# Designing a minibinder around a phenylalanine

A phenylalanine on a helix of D,D-heptose 1,7-bisphosphate phosphatase, from Bacillota, sits at the centre of the site covered by this 72-residue minibinder. The structures and binding effects described here are all model predictions, and experiments might show something different.

Target sequence: MKVAFLDRDGTINLDYPDMDWKNVENPILLDGAITGMKLLNNQGFEIIIVSNQYIIGEGVITFEQFNSFHNQLLEVLAINNIRVLDSFICPHSRTDNCECCKPKTGLILQAIEKYPHIDLSESIMCGDSVSDLKCAKTMGLKFYGIDFGENAIKDLSCLPTLVR

Starting design: QPLPPSPALEKRMEEYMERLFEKIKPKSKEEIDELLEKLAYFFKNMGLSEYEKESLERIHEKIKKKQEKKLQ

The two are predicted to dock like this:
Amino acid sequence: MKVAFLDRDGTINLDYPDMDWKNVENPILLDGAITGMKLLNNQGFEIIIVSNQYIIGEGVITFEQFNSFHNQLLEVLAINNIRVLDSFICPHSRTDNCECCKPKTGLILQAIEKYPHIDLSESIMCGDSVSDLKCAKTMGLKFYGIDFGENAIKDLSCLPTLVR
Amino acid sequence: QPLPPSPALEKRMEEYMERLFEKIKPKSKEEIDELLEKLAYFFKNMGLSEYEKESLERIHEKIKKKQEKKLQ
């Protein structure tokens, strides 16, 4: 099973400064996100979302606010016939020294534990931050950065593993 | 070995569960069990430590007993 591990904020949907998240109710998808995720599914990739949500542990948003936003995102994706296999979320504050906040690899390890047939050598990771890049490097995942890094792409529709 | 995360996250988890029960107000043991099962599924996708998973189990049982008493 090959997987596209996708960061959420700044990769799939519009991101915001941390303190603005308390006022954000609904996801706004980025250009190319729906197209790219459809192509990923059509090329045999399962999609797994992996997201640092330290604003939960830091008290900026509640679990209820997170759940409402995330479920709305999944609904938009489902209406567009995009399959998301699962999501793995780090809710800890940045000072909690947890094992799951990217660049640490706990979220990827959790995904492998739940889905032991994931083939990392055929899998990719995409994100908009250095923490995503470092996480991918530690796990040996091919990485594509949104507007940064060696394998920079403009948006998800530009992933070079997509055949069209 | 990493230390357990601060009790603040555990408190936020319990507060969320309590607020959800106050909003939904389940009327039977079956509805209580269904809501607890949805909450367990929700937290399963969080990157929780083994300590935090154990704490979550204790919180679930505490809330279950509290909610079942309200039915009597």
């Amino acid at each position: 099973m090959k997987v596209a591990f996708l960061d959420r904020d700044g990769t799939i949907n519009l991101d915001y400064p941390d303190m603005d998240w308390k006022n954000v109710e609904n996801p706004i998808l980025l250009d190319g996100a729906i197209t790219g995720m459809k192509l990923l599914n059509n090329q045999g990739f399962e999609i797994i979302i992996v997201s640092n949500q330290y604003i939960i542990g830091e008290g900026v948003i509640t679990f209820e606010q997170f759940n409402s936003f995330h479920n709305q995102l999944l609904e938009v994706l489902a209406i567009n016939n995009i399959r998301v296999l699962d999501s793995f979320i780090c809710p800890h504050s940045r000072t909690d020294n947890c094992e799951c906040c990217k660049p640490k690899t706990g979220l990827i390890l959790q995904a492998i534990e739940k889905y032991p047939h994931i083939d990392l050598s055929e899998s990719i990771m995409c994100g908009d931050s250095v923490s995503d890049l470092k996480c991918a490097k530690t796990m040996g995942l091919k990485f594509y950065g949104i507007d940064f890094g060696e394998n920079a792409i403009k948006d998800l529709s530009c992933l070079p593993t997509l055949v069209r | 070995q990493p230390l357990p995360p601060s009790p603040a996250l555990e408190k936020r988890m319990e507060e969320y569960m309590e607020r959800l029960f106050e909003k939904i107000k389940p009327k039977s043991k079956e509805e209580i069990d269904e809501l607890l099962e949805k909450l367990a599924y929700f937290f399963k996708n969080m990157g929780l430590s083994e300590y935090e998973k154990e704490s979550l189990e204790r919180i679930h049982e505490k809330i279950k007993k509290k909610q079942e008493k309200k039915l009597q």

That phenylalanine is the target's Phe63. The binder surrounds it with Leu9, Arg12, Met13 and Tyr16 from helix 1, Phe42 and Phe43 from helix 2, and Met46 from the following loop. Nearby, binder Asn45 and Gly47 hydrogen-bond to a target strand, while binder Glu52, on helix 3, meets target His92 in a loop.

## Round 1: Phe42, Asn45 and Glu52

The binder gets tyrosine in place of Phe42 and tryptophan in place of both Asn45 and Glu52. Phe42 rests against target Phe63, Phe66 and Asn67. Asn45 hydrogen-bonds to target Asp86 and the backbone of Ser87 and Ile89, and Glu52 to His92.

Predicted affinity is far lower, and the variant has no reliably modelled position on the target. The larger side chains may crowd the interface, but their separate effects are unknown.

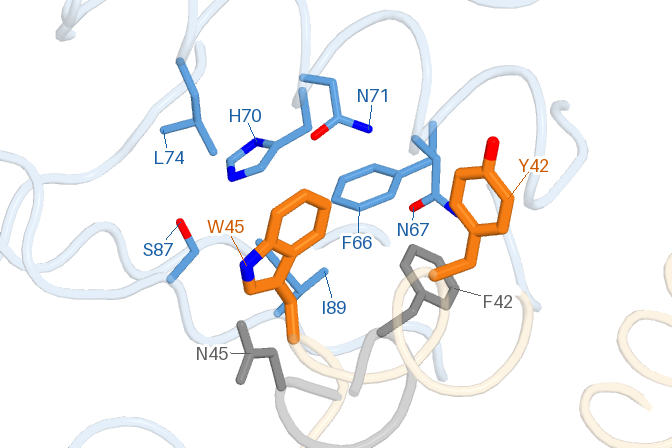
Tryptophan in place of Asn45 and tyrosine in place of Phe42, with old side chains gray, new ones orange and target residues, including Phe66, Asn67 and Ile89, blue. Each close-up shows one of several predicted models, with close polar atoms joined by dashes; some don't hold up in repeat predictions, and the text doesn't count them.

## Round 2: Glu52

Lysine goes in place of Glu52, which both lies against target His92 and hydrogen-bonds to it.

This variant is predicted to bind far worse, with no dependable bound structure. A carboxylate can accept a hydrogen bond from histidine, whereas a positively charged lysine cannot, so the swap probably breaks a useful pairing.

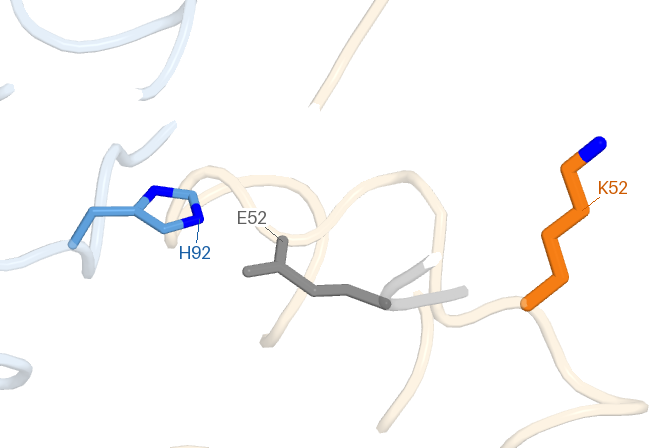
Lysine in place of Glu52 beside target His92, overlaid on the earlier design's pose.

## Round 3: Ala8

Helix 1 takes lysine in place of Ala8, which has no lasting contact with the target.

Predicted affinity is about the same. The lysine finds no steady partner either, suggesting that this position lies outside the interface. The starting design remains the best design so far.

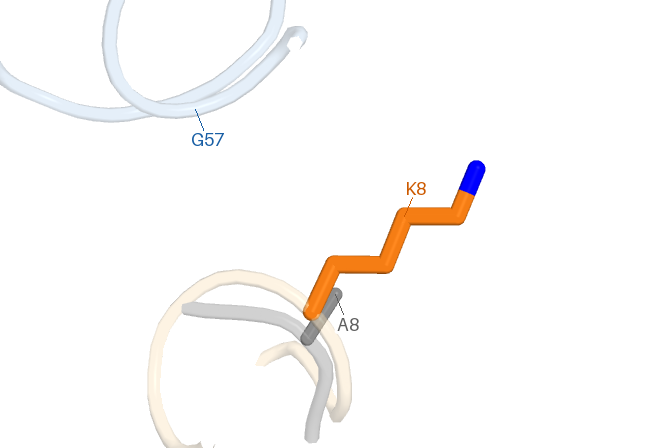
Lysine in place of Ala8, shown with target Gly57.

## Round 4: Pro5, Arg12 and Glu52

This round puts lysine in place of Pro5, glutamine in place of Arg12 and isoleucine in place of Glu52. Pro5, in the opening loop, has no steady partner. Arg12 touches target Phe63 and hydrogen-bonds to the Gly57 backbone, and Glu52 pairs with His92.

The design is predicted to bind worse. Lys5 grazes target Asp96, while Gln12 keeps Phe63 and bonds to the Ile56 backbone instead. Ile52 loses His92, and despite some new packing elsewhere, the binder's backbone bonds to target Gln110 disappear, as does the one from Gly47 to Ile89. These polar losses may explain the decline, though no single substitution can be blamed.

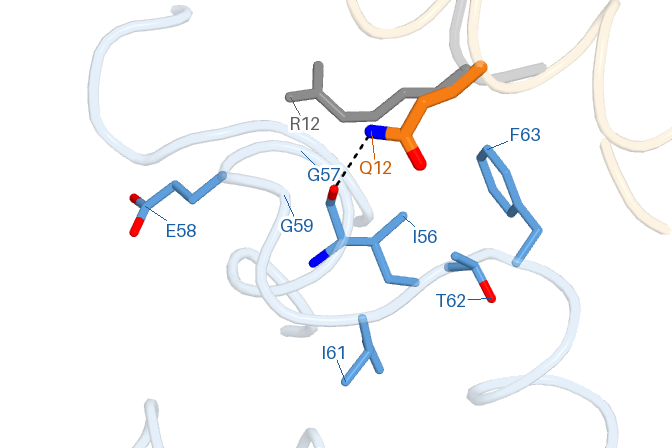
Glutamine in place of Arg12, near target Ile56, Gly57 and Phe63.

## Round 5: Arg12

Leucine goes in place of Arg12, the helix 1 residue that leans on target Phe63 and bonds to the Gly57 backbone.

Predicted affinity is higher, making this the best design so far. Leu12 gives up the hydrogen bond and nestles against Gly57 and Phe63. Glycine leaves its backbone open to close approach, and a compact nonpolar side chain probably covers that patch better than a long, flexible, charged one.

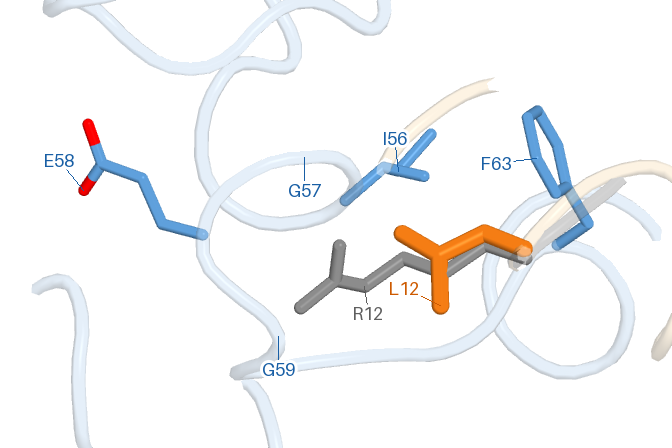
Leucine in place of Arg12, with target Ile56, Gly57, Glu58 and Phe63.

## Round 6: Met46

The loop after helix 2 gets phenylalanine in place of Met46. The methionine sits among target Phe63, Phe66, Ile89 and Pro91, with its backbone hydrogen-bonded to Gln110.

The result is predicted to bind better, and Phe46 is carried forward with Leu12. The ring has the same partners as the methionine, so the gain likely comes from fit: a larger, stiffer side chain may fill this hydrophobic pocket more completely.

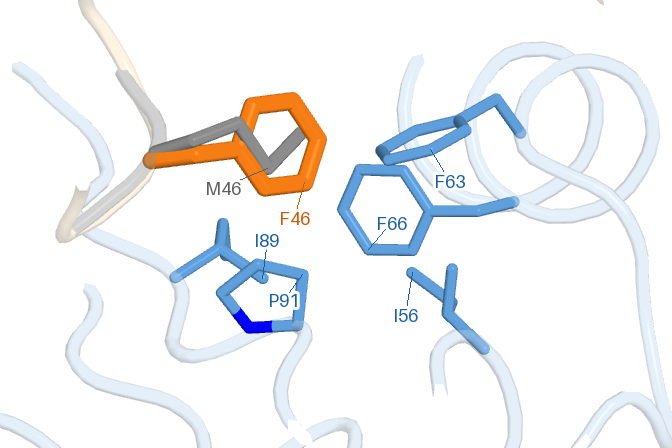
Phenylalanine in place of Met46, among target Phe63, Phe66, Ile89 and Pro91.

## Round 7: Tyr16, Asn45 and Glu52

Valine goes in place of both Tyr16 and Asn45, and tyrosine in place of Glu52. Tyr16 lies against target Phe63 and Glu64, Asn45 bonds to the target strand, and Glu52 holds His92.

Predicted affinity is much lower, and the complex cannot be modelled with confidence. Valine offers neither tyrosine's broad surface nor asparagine's side-chain hydrogen bonds, and position 52 loses its carboxylate. Any of these could contribute.

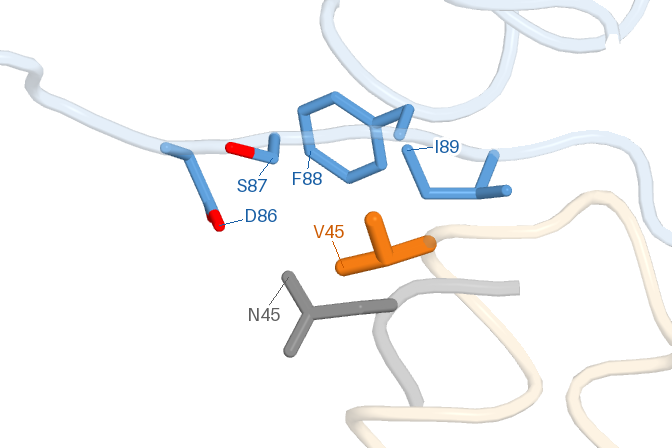
Valine in place of Asn45 beside target Asp86, Ser87, Phe88 and Ile89, overlaid on the earlier design's pose.

## Round 8: Phe46

The binder takes alanine in place of Phe46, whose ring occupies the pocket formed by target Phe63, Phe66, Ile89 and Pro91.

It is predicted to bind far worse. Ala46 reaches only Pro91, and the backbone bonds from binder positions 44 and 46 to target Gln110 are lost. Alanine, methionine and phenylalanine together suggest that filling this pocket matters, perhaps partly because it steadies the neighbouring backbone.

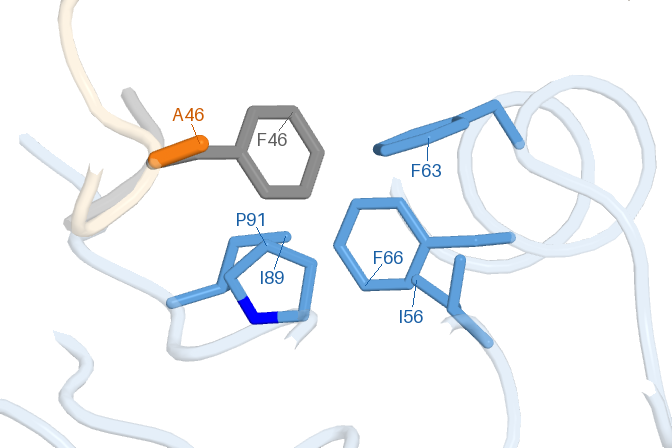
Alanine in place of Phe46, with target Phe63, Phe66, Ile89 and Pro91.

## Round 9: Leu36, Tyr41 and Lys44

Helix 2 receives isoleucine in place of Leu36, asparagine in place of Tyr41 and serine in place of Lys44. Only Lys44 has a steady target contact, through its backbone to Gln110.

Predicted affinity is higher, and all three substitutions join the best design so far. Ser44 keeps the backbone bond, while Ile36 and Asn41 form no lasting contacts. The contacts do not explain the gain, and it belongs to the group as a whole.

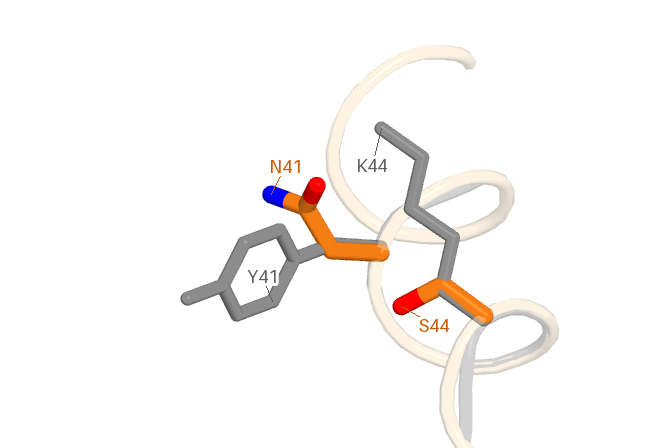
Serine in place of Lys44 and asparagine in place of Tyr41, with no target residue near enough to draw.

## Round 10: Phe42, Leu48 and Glu52

Here glutamate goes in place of Phe42, tyrosine in place of Leu48 and histidine in place of Glu52. Phe42 contacts target Phe63 and Asn67, the loop residue Leu48 brushes Pro91, and Glu52 bonds to His92.

The combination is predicted to bind much worse. The binder shifts on the target: Glu42 keeps only Phe63, Tyr48 meets Gln110 and Glu113, and His52 has no steady partner. Some contacts form elsewhere, but binder Leu9 leaves Phe63, Pro91 and His92. A charge beside Phe63 and the loss of the His92 pairing are both plausible costs.

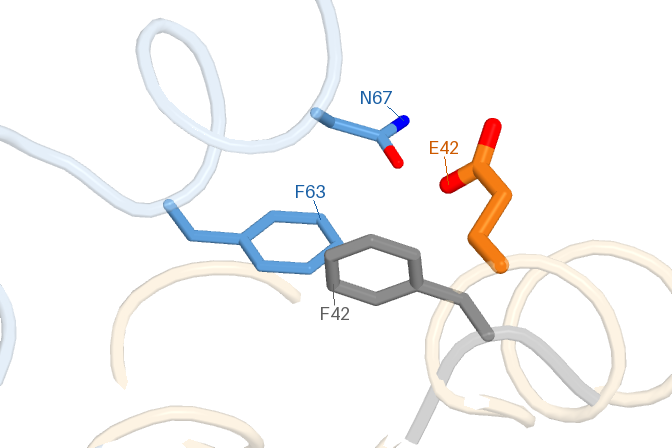
Glutamate in place of Phe42, beside target Phe63 and Asn67.

## Round 11: Arg19

Serine goes in place of Arg19, which reaches from helix 1 to form a salt bridge with target Glu64.

Predicted affinity is essentially unchanged, so Arg19 stays. Ser19 has no steady contact, but binder Lys23, a helical turn away, takes over the salt bridge and may make up for the loss.

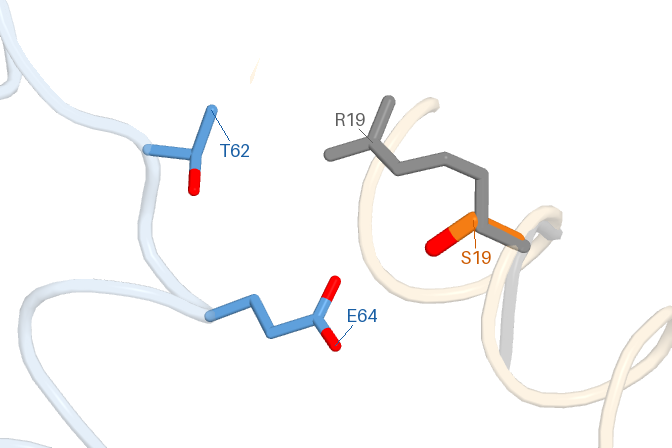
Serine in place of Arg19, near target Thr62 and Glu64.

## Round 12: Leu3, Leu12 and Glu52

The substitutions are proline in place of Leu3, glutamate in place of Leu12 and asparagine in place of Glu52. Leu3, in the opening loop, skims target Asn97, Leu12 covers Gly57, and Glu52 pairs with His92.

Predicted affinity ends up far lower. Pro3 only grazes the target loop around Asn97. Glu12 touches Thr62 and Phe63 and bonds to the Phe63 backbone, but lies near the negative charge of target Glu64. Asn52 loses His92, and the backbone bonds to Gln110 and from binder Gly47 to Ile89 vanish. Repulsion and lost hydrogen bonds may both play a part.

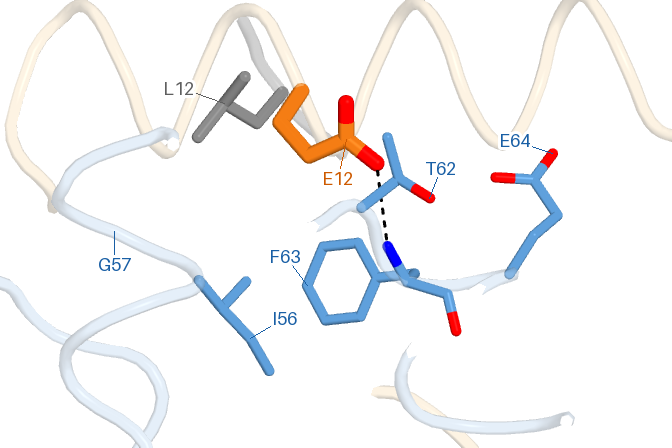
Glutamate in place of Leu12, with target Gly57, Thr62, Phe63 and Glu64.

## Round 13: Leu3

The opening loop gets tyrosine in place of Leu3, which makes only glancing contact with target Asn97.

The variant is predicted to bind about as well and is not kept. Tyr3 settles against target Cys98, but packing at this edge of the site seems to add little.

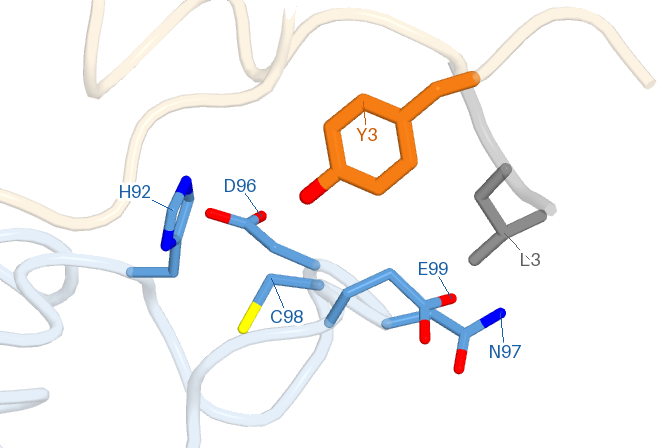
Tyrosine in place of Leu3 near target Asp96, Asn97 and Cys98, with the old binder overlaid on the new pose.

## Round 14: Leu9

Glutamine goes in place of Leu9, a helix 1 residue tucked against target Phe63, Pro91 and His92.

Predicted affinity is far lower, and no trustworthy bound arrangement emerges. Glutamine is close to leucine in size, so polarity is the likelier problem: burying an amide among these rings would strip away its water, perhaps without replacing the hydrogen bonds.

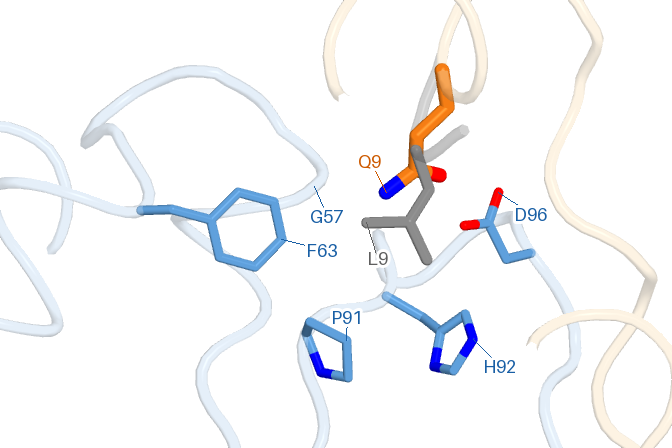
Glutamine in place of Leu9 near target Phe63, Pro91 and His92, overlaid on the earlier design's pose.

## Round 15: Asn45

Helix 2 takes glutamine in place of Asn45, which bonds to target Asp86 and the backbone of Ser87 and Ile89.

Predicted affinity holds level, and Asn45 stays. Gln45 loses the Asp86 and Ser87 bonds, but keeps the backbone pairing with Ile89 and rests against that residue. Binder Ser6 also gains a bond to target Ser93. Either the gains offset the losses, or the side-chain bonds contribute little.

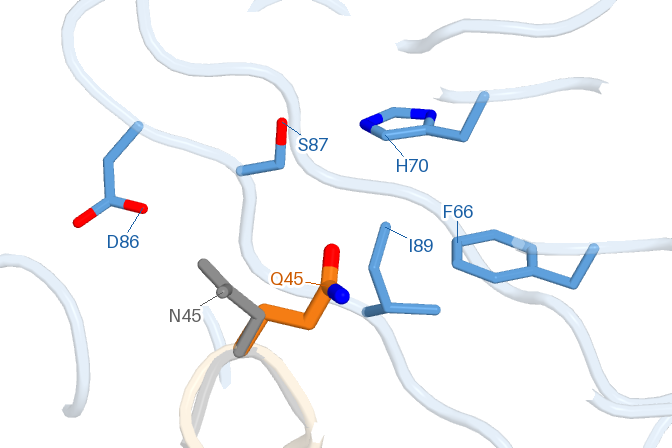
Glutamine in place of Asn45, with target Asp86, Ser87 and Ile89.

## Round 16: Ser6

Tyrosine goes in place of Ser6, which hydrogen-bonds from the opening loop to target Asp96.

There is no appreciable change in predicted affinity, so Ser6 remains. Tyr6 trades the hydrogen bond for packing against target Glu58 and Ser93, apparently an even exchange.

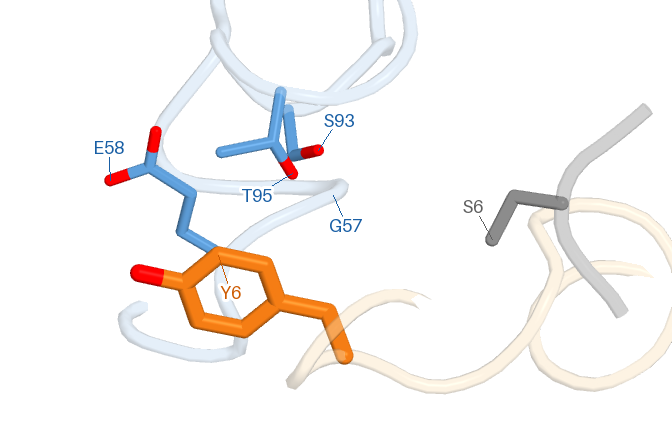
Tyrosine in place of Ser6 near target Glu58 and Ser93, with the old binder overlaid on the new pose.

## The final design

The best design overall comes from round 9 and carries Leu12, Ile36, Asn41, Ser44 and Phe46. It is predicted to bind far better than the starting design, and its interface is modelled with confidence.

Final sequence: QPLPPSPALEKLMEEYMERLFEKIKPKSKEEIDELIEKLANFFSNFGLSEYEKESLERIHEKIKKKQEKKLQ

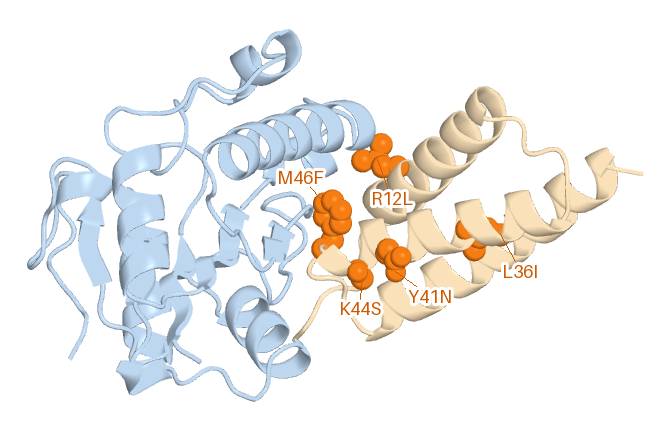
The whole final complex, with the target pale blue, the binder pale orange and side chains that differ from the start as orange spheres.

## What this target wants from a binder

The predictions favor a nonpolar collar around target Phe63. Single substitutions support leucine at binder position 9, leucine at 12 over target Gly57, and phenylalanine at 46 in the pocket of Phe63, Phe66, Ile89 and Pro91. Binder Met13, Tyr16, Phe42 and Phe43 complete the collar, though none is tested alone.

Beside that core, they favor glutamate at position 52, facing target His92. Every variant lacking it is predicted to bind worse, although only lysine is tried in isolation. The favored designs also keep backbone hydrogen bonds from positions 44 to 47 to target Ile89 and Gln110. Binder positions 3, 6, 8, 19 and 45 each tolerate the single substitution tried there.

The predictions argue against a small side chain at 46, a polar one at 9 and a positive charge at 52. More tentatively, they also discourage charged side chains at 12 and 42.